Mutating a nanobody against a TRASH domain-containing protein

The target was a TRASH domain-containing protein from unclassified Candidatus Omnitrophota, and the sequence used may represent only one domain of it. The site combined a loop rich in acidic residues with a helical stretch near the C-terminus. The binder was a 126-residue nanobody (VHH).

Target sequence: MSHEGHGKASQEKSAAIDAGNKICPVTGEEIDEVAKATYEYEGKIYNFCCAGCIDEFKKEPQKYIDKVIQELESAKDAT

Starting nanobody: QVQLVESGGGSVQAGGSLRLSCAASGNIRSLNVRGWFRQAPGKEREGVAALNSFIGKTYYADSVKGRFTVSLDNAKNTVYLQMNSLKPEDTALYYCAAGRAFRGGLGGFSSSKVYWGQGTQVTVSA

A model of the two together, with the target as the first chain:
């Protein structure tokens, strides 16, 4: 039932790339690198503050991916 | 770069209401957390209310719960603090603050840079 990912077929999964997000897209809190949880989706590895956030991500992946993109784009604007 | 401008302060009798505004300008897209802090003469600054627009969650100090409401108008990049049932102990200089991420409750922002407004005075007469 569970899938390793949605969207494009996996490219052998050996090349998944860390999305690099530092803010949990579910809770909006800064991610503690020691306690973080990760989840691979469509060739990228997303970072979360806890495993329960991954369950929420799976319900609406694009919603939370958009939040990760928003975070990363806003980080480029910082001095 | 980023400027926060408070307005809406003033004098009011106990039991009255005021609404504070904090307009943000500049490179504000990453400012997910907006908060209100206050400082009375001779006291330490304390957190009053905050909103994390990234996730749509609000936070309040116990002393203001049920009386104060924080909200955000994204189109105007303005956060509001509606203050009802005001008490003399609410008298303080109120500051708006903004940052990228929150670290639990009203305790503060993450290691990200925090921006502060100039403050607006609220005075509540007995």
């Amino acid at each position: 039932m569970s899938h390793e990912g949605h969207g494009k077929a996996s490219q052998e999964k050996s090349a998944a790339i860390d999305a690099g997000n530092k803010i949990c897209p579910v809770t909006g809190e800064e991610i503690d690198e020691v306690a973080k949880a990760t989840y691979e989706y469509e060739g990228k590895i997303y970072n979360f503050c806890c495993a329960g956030c991954i369950d929420e991500f799976k319900k609406e992946p694009q919603k939370y991916i958009d939040k990760v993109i928003q975070e990363l784009e806003s980080a480029k604007d910082a001095t | 770069q980023v400027q926060l401008v408070e307005s809406g302060g003033g004098s009011v009798q106990a039991g009255g209401s005021l609404r504070l505004s904090c307009a943000a300008s500049g490179n504000i897209r990453s400012l997910n957390v907006r908060g209100w802090f206050r400082q009375a003469p001779g006291k330490e600054r304390e957190g009053v209310a905050a909103l994390n627009s990234f996730i749509g969650k609000t936070y309040y100090a116990d002393s203001v719960k049920g009386r104060f409401t924080v909200s955000l108008d994204n189109a105007k990049n303005t956060v509001y603090l509606q203050m009802n049932s005001l008490k003399p102990e609410d008298t303080a200089l109120y500051y708006c603050a903004a940052g990228r991420a929150f670290r639990g409750g009203l305790g503060g922002f993450s290691s990200s840079k925090v921006y502060w407004g100039q403050g607006t005075q609220v005075t509540v007469s007995a």

Residues are numbered sequentially along each chain, not by an antibody scheme. Every structure and binding outcome here was computed, and none was measured.

In the starting model, the nanobody's CDR1 lay against the target's helix at Ser74 and Asp77. CDR2 covered the target's loop between Ile23 and Gly28 and reached its Lys67, while CDR3 gathered around target Glu30. Each round made two mutations in the nanobody and compared the result with the incumbent, the best design up to that point.

Round 1. Asn52His in CDR2 and Ala101Met in CDR3 decreased predicted affinity. Asn52 had hydrogen-bonded to the backbone of target Gly28, and Ala101 had rested against target Ile23 and Glu30. The variant could not be placed reliably, so its contacts were unknown. Both replacements were larger and may have crowded the loop. The starting design remained the incumbent.

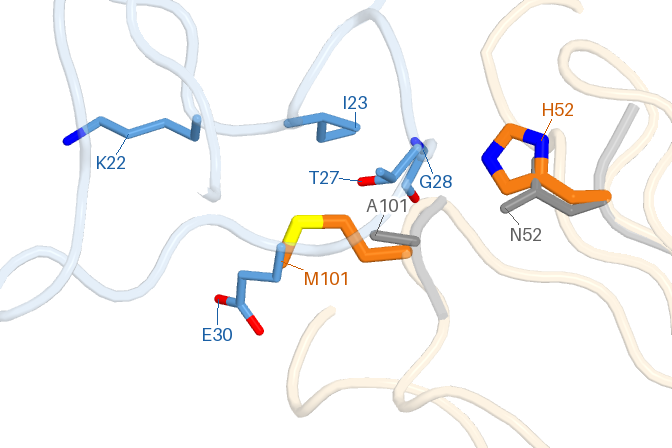
Ala101Met and Asn52His, laid onto the earlier pose near target Ile23, Gly28 and Glu30, with old side chains gray, new ones orange and target residues blue. In every panel, a dashed line is a polar contact in that particular model; only those that persist from model to model count as bonds in the text.

Round 2. Asn32Ser in CDR1 and Ser110Asn in CDR3 were predicted to be tolerated, leaving the incumbent in place. Asn32 had only grazed target Ile23 and Gln70, and serine made no consistent contact. Asn110 kept serine's contact with target Glu30 and added a hydrogen bond to it. Binder Ser111 lost its own bond to that glutamate, while Ala101 reached target Glu29. One donor apparently replaced another, with little net effect.

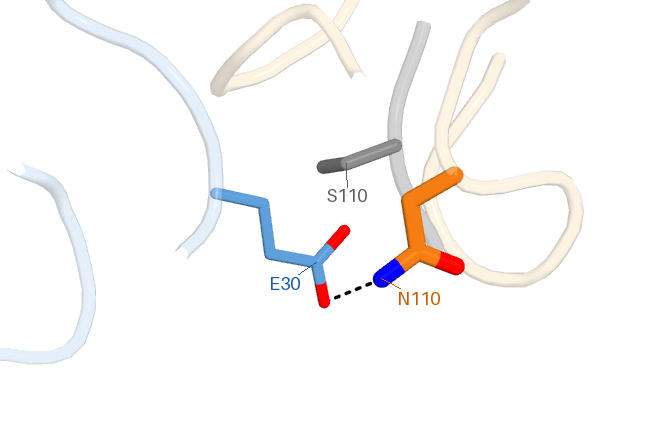
Ser110Asn beside target Glu30.

Round 3. Phe54Ala and Ile55Leu, both in CDR2, gave a predicted loss and were discarded. Phe54 had nestled among target Ile23, Pro25, Gly28 and Lys67, with its backbone hydrogen-bonded to the lysine, and Ile55 had leaned on target Thr27. No dependable pose emerged. Removing the ring plausibly cost much buried surface, although leucine's different branching may also have mattered.

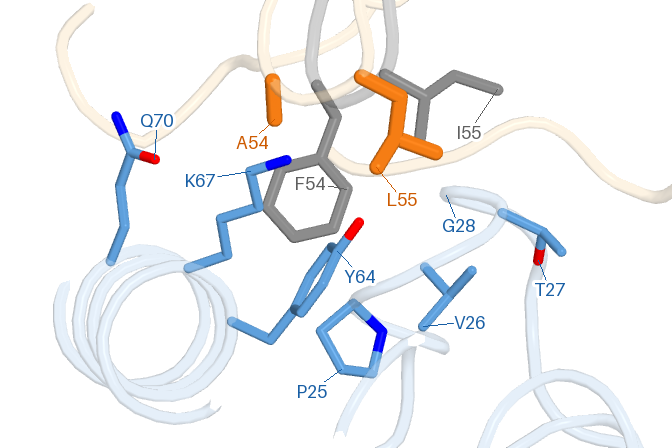
Phe54Ala and Ile55Leu near target Pro25, Thr27, Gly28 and Lys67.

Round 4. Ile55Arg in CDR2 with Arg100Tyr in CDR3 was predicted to be damaging and was not kept. The variant's placement was uncertain. A long, charged arginine may have been a poor substitute for isoleucine's compact nonpolar contact with target Thr27. Arg100 had merely skimmed target Ile23, Ser74, Ala75 and Ala78, so its contacts explained little.

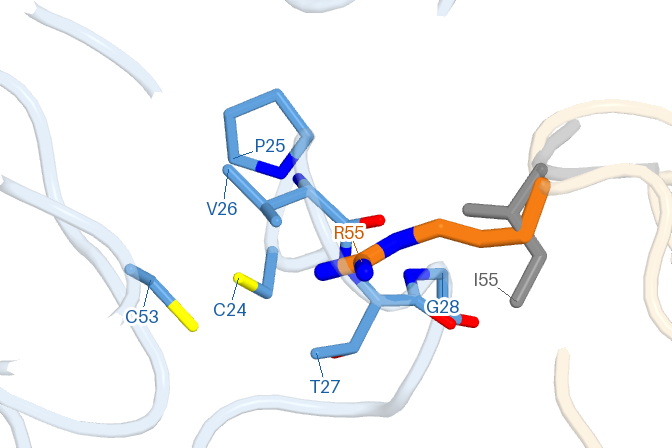
Ile55Arg, laid onto the earlier pose near target Val26, Thr27 and Gly28.

Round 5. With Ser30Glu in CDR1 and Ile55Pro in CDR2, predicted affinity decreased, and the incumbent stood. Binder Ser30 had sat against target Ser74, and Ile55 against target Thr27, but the variant had no trustworthy pose. Glutamate may have been repelled by the acidic helix, or proline may have distorted the CDR2 backbone.

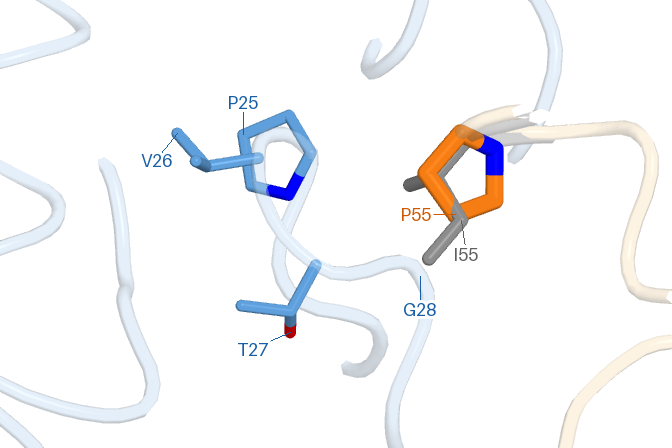
Ile55Pro near target Pro25, Val26, Thr27 and Gly28.

Round 6. Phe54Leu and Ile55Gly produced a predicted loss and were dropped, with the binding arrangement unresolved. Leucine was hydrophobic but lacked the flat ring that had spread over target Ile23, Pro25 and Gly28. Glycine removed the side chain that had met target Thr27. Either change could have loosened the hold of CDR2.

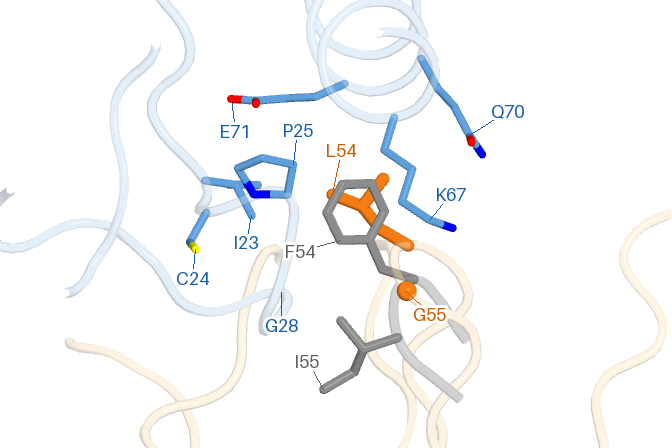
Phe54Leu and Ile55Gly near target Ile23, Pro25, Gly28 and Lys67.

Round 7. Ala101Val and Ser111Ile, both in CDR3, were predicted to be damaging and were set aside. No reliable complex was obtained. Isoleucine could not supply the hydroxyl with which Ser111 had bonded to target Glu30. Valine, like methionine earlier, may have been too large for alanine's place between target Ile23 and Glu30.

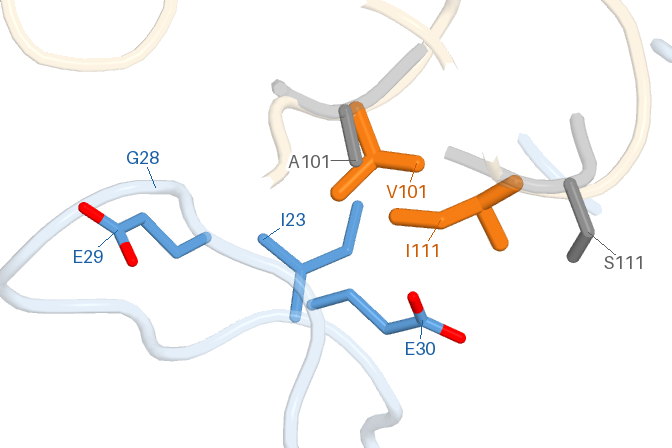
Ala101Val and Ser111Ile near target Ile23, Glu29 and Glu30.

Round 8. Ile55Tyr and Ala101Thr decreased predicted affinity, so the starting design was retained. Both added bulk where the binder had already touched the target's loop, at Thr27 for the first and at Ile23 and Glu30 for the second. Crowding was a reasonable inference, though the pose was too uncertain to confirm it.

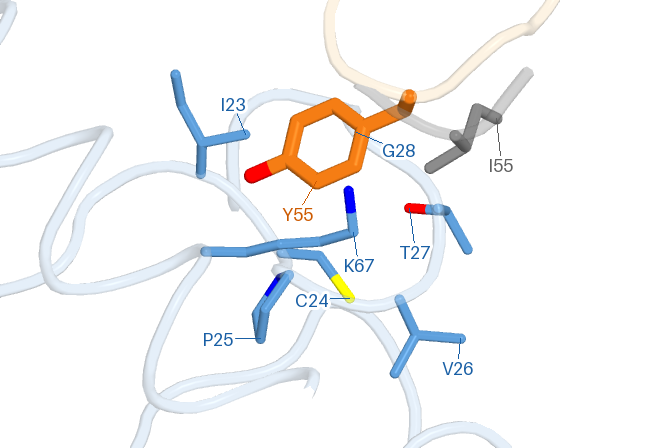
Ile55Tyr near target Pro25, Val26, Thr27 and Gly28.

Round 9. Phe102Met and Phe109Trp, both in CDR3, increased predicted affinity, and this variant became the incumbent. Phe102 had only brushed target Gly28, Glu29 and Glu30, whereas Met102 formed a backbone-to-backbone hydrogen bond with Glu30. Binder Arg103 also settled against that glutamate, and the backbone of binder Gly104 bonded to target Glu29. Neither residue at position 109 touched the target consistently. Flexible methionine may have let the two backbones approach, but an indirect contribution from tryptophan could not be excluded.

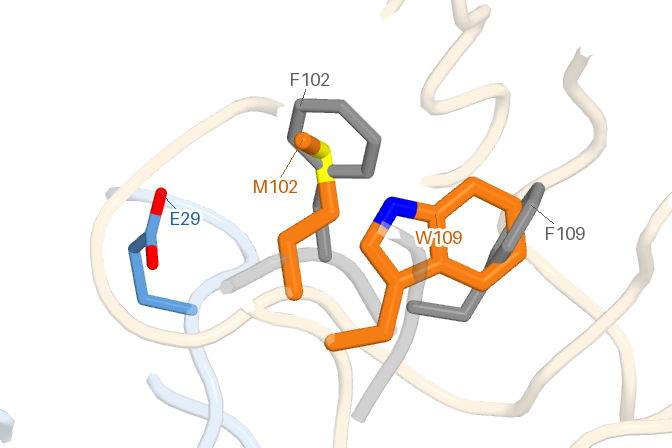
Phe102Met and Phe109Trp, with target Glu29.

Round 10. Tyr59Asp in CDR2 and Arg103Trp in CDR3 brought a large predicted loss and were rejected. Arg103 had lain along target Glu30, formed a salt bridge with it and bonded through its backbone to target Glu29. Tyr59 had made no lasting contact. The variant could not be positioned with confidence, but removing a positive charge and adding a negative one probably suited this acidic surface poorly.

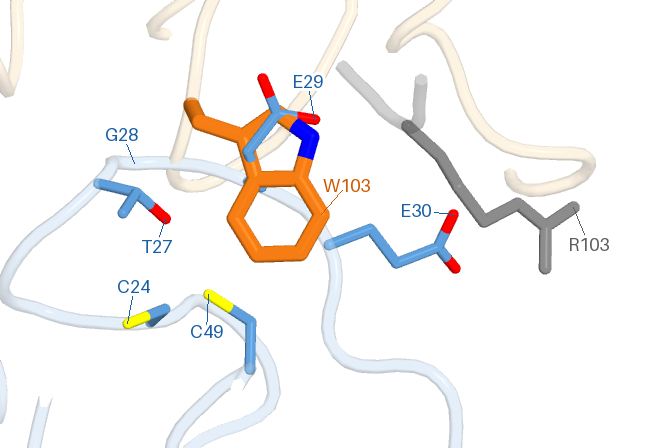
Arg103Trp, laid onto the earlier pose near target Gly28, Glu29 and Glu30.

Round 11. Predicted affinity decreased sharply with Ile55Met in CDR2 and Gly105Tyr in CDR3, and neither was kept. Ile55 had covered target Thr27 and Gly28, while Gly105 had been just within reach of target Glu29. No dependable pose was found. Unbranched methionine may have fitted less snugly, or tyrosine may have obstructed a turn that needed glycine.

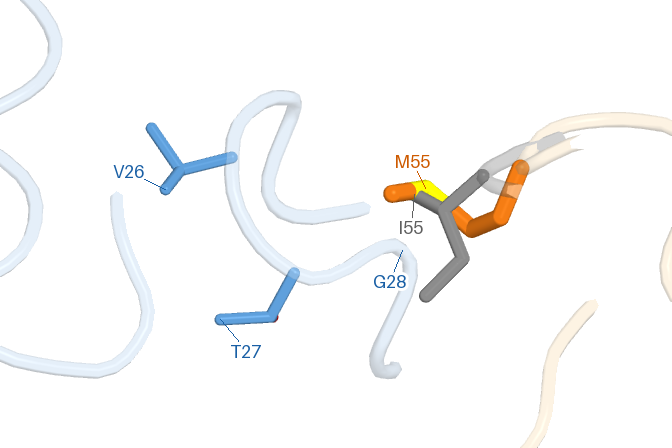
Ile55Met near target Val26, Thr27 and Gly28.

Round 12. Asn27Asp in CDR1 with Phe54Tyr in CDR2 was predicted to be damaging, and the incumbent stayed. Binder Asn27 had grazed target Asp77, Ala78 and Thr79, and aspartate rested on Ala78. Tyr54 preserved the contacts with target Ile23, Pro25, Gly28 and Lys67 and added a hydrogen bond to the lysine's backbone, but lost those Phe54 had made in the incumbent with target Gln70 and Glu71. That lost packing, or a negative charge near target Asp77, may have outweighed the new bond.

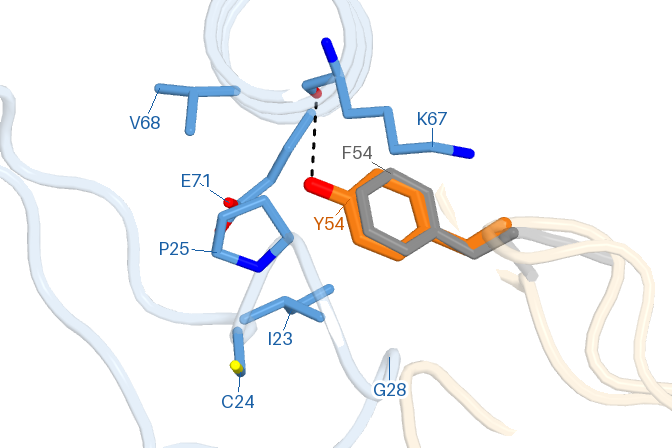
Phe54Tyr near target Ile23, Pro25, Gly28, Lys67 and Glu71.

Round 13. Phe54Asn and Arg103Asn caused a large predicted loss and were discarded. Small, neutral amides replaced both the ring lodged between the target's loop and helix and the charge paired with target Glu30. The variant had no credible placement, and the two effects could not be separated.

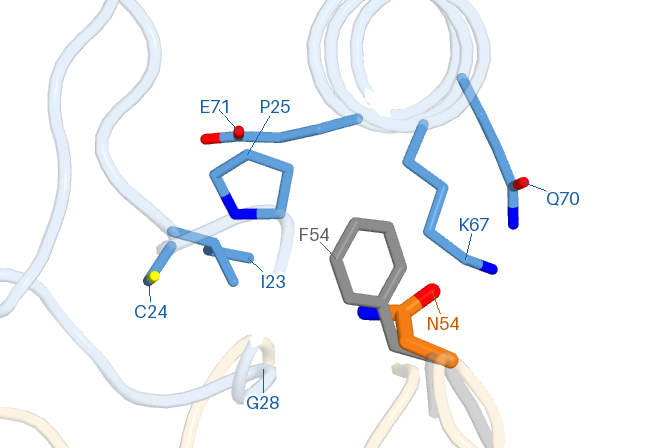
Phe54Asn, laid onto the earlier pose near target Ile23, Pro25, Lys67 and Gln70.

Round 14. Asn32Phe in CDR1 and Gly99Ser in CDR3 were predicted to be advantageous, and both entered the incumbent. Binder Asn32 had scarcely reached target Ile23, but phenylalanine lay against both Ile23 and target Glu71. Position 99 made no consistent contact before or after. The ring probably filled unused space between loop and helix, although serine might have helped by shaping CDR3.

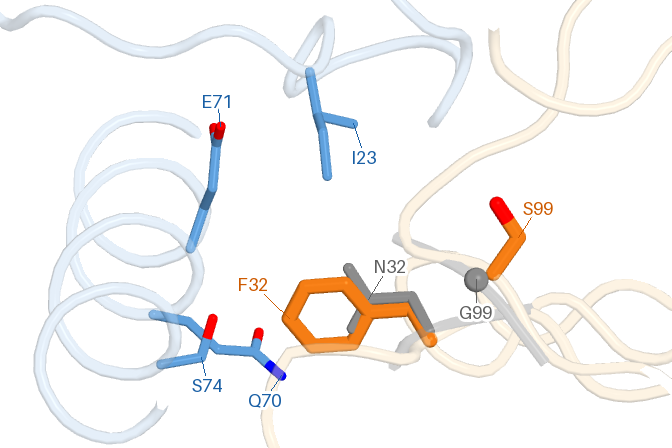
Asn32Phe and Gly99Ser, with target Ile23, Gln70, Glu71 and Ser74.

Round 15. Arg103Phe and Ser111Lys decreased predicted affinity and were not carried forward. Arg103 had formed a salt bridge with target Glu30, bonded to its backbone and rested on target Asp32, whereas phenylalanine only grazed Glu30. Lys111 kept the backbone hydrogen bond to Glu30 but lost the one from serine's hydroxyl. Binder Ser110 also left that glutamate, while Arg100 gained contact with target Ile23. A positive charge at a different position apparently could not replace these specific polar contacts.

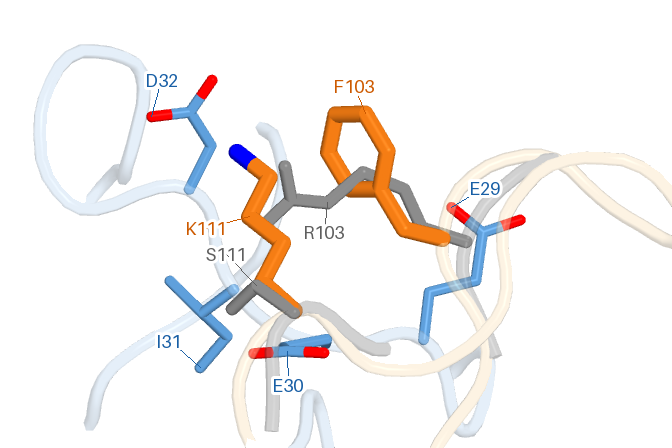
Arg103Phe and Ser111Lys near target Glu29, Glu30, Ile31 and Asp32.

Round 16. Phe54Gln in CDR2 and Gly104Thr in CDR3 were predicted to be severely damaging, so the incumbent was unchanged. The pose was unresolved. Polar glutamine probably could not reproduce the ring's broad contact with target Ile23, Pro25 and the helix. Gly104 had only skimmed target Glu29, but threonine may have restricted the CDR3 backbone.

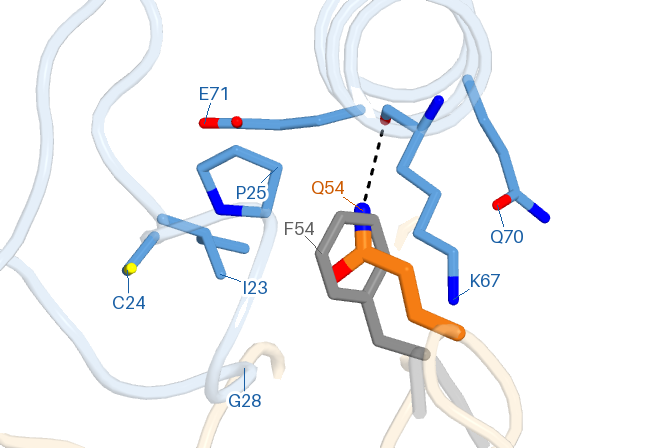
Phe54Gln near target Ile23, Pro25, Lys67, Gln70 and Glu71.

Round 17. Phe32Gly in CDR1 and Ser110Thr in CDR3 gave a large predicted loss and were dropped, with no reliable pose. Glycine removed the ring that had met target Ile23 and Glu71, and threonine added a branch beside target Glu30. Since asparagine and serine at position 32 had both allowed a pose, lost packing seemed an incomplete explanation. Glycine's flexibility or threonine's shape may have contributed.

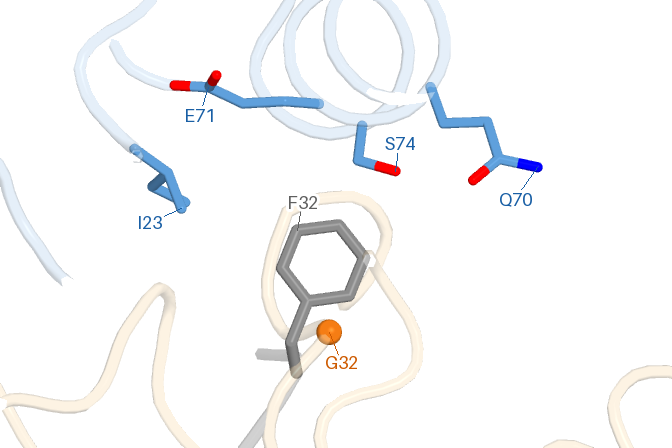
Phe32Gly near target Ile23, Gln70, Glu71 and Ser74.

Round 18. Asn27Ile in CDR1 and Ile55Val in CDR2 yielded a predicted gain, and the variant became the incumbent. Binder Asn27 had touched target Ala78 and bonded to its backbone, whereas isoleucine lay against target Asp77. Val55 kept the contacts with target Thr27 and Gly28, perhaps because it shared isoleucine's β-branched shape. Binder Ser110 lost contact with target Glu30. These shifts did not clearly explain the gain.

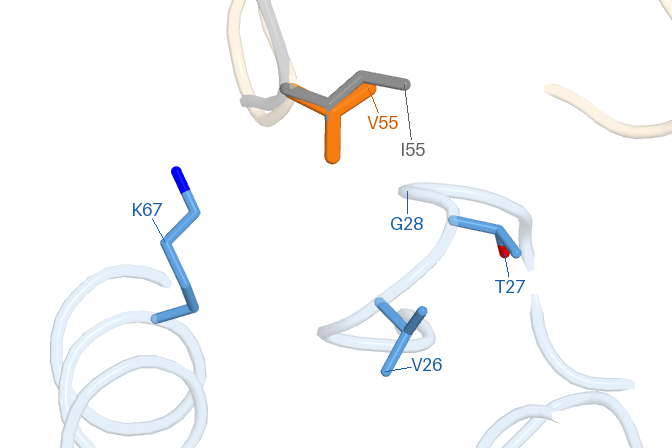
Ile55Val near target Val26, Thr27, Gly28 and Lys67.

The round 18 design was the best overall, with a confidently modelled interface and a large predicted gain over the start. It carried Asn27Ile, Asn32Phe, Ile55Val, Gly99Ser, Phe102Met and Phe109Trp.

Final nanobody: QVQLVESGGGSVQAGGSLRLSCAASGIIRSLFVRGWFRQAPGKEREGVAALNSFVGKTYYADSVKGRFTVSLDNAKNTVYLQMNSLKPEDTALYYCAASRAMRGGLGGWSSSKVYWGQGTQVTVSA

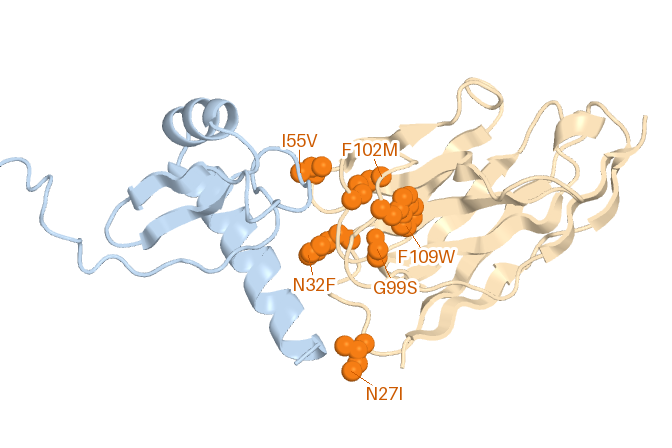
The final complex, with the target pale blue, the binder pale orange and side chains that differ from the start as orange spheres.

Because mutations came in pairs, preferences at single positions remained inferences. The predictions favored nonpolar cover between the target's loop and helix. Binder Phe54 met target Ile23, Gly28, Lys67, Gln70 and Glu71, and binder Phe32 added a ring against Ile23 and Glu71. Along the target's loop, the favored residues were compact: β-branched valine or isoleucine at binder position 55, alanine at 101, and Asn52 bonding to the backbone of target Gly28.

At the target's acidic residues, the predictions favored well-placed charges and hydrogen bonds. Target Glu30 engaged binder Arg103, the hydroxyl of Ser111 and the backbone of Met102. Target Asp77 paired with binder Arg29, which was never varied, and was flanked by binder Ile27, while binder Ser30 rested on target Ser74. The changes to avoid, all found in variants with predicted losses, were replacing the binder's Phe54, Arg103 or Ser111, enlarging Ala101, substituting Gly104 or Gly105, and adding acidic side chains near this already acidic site.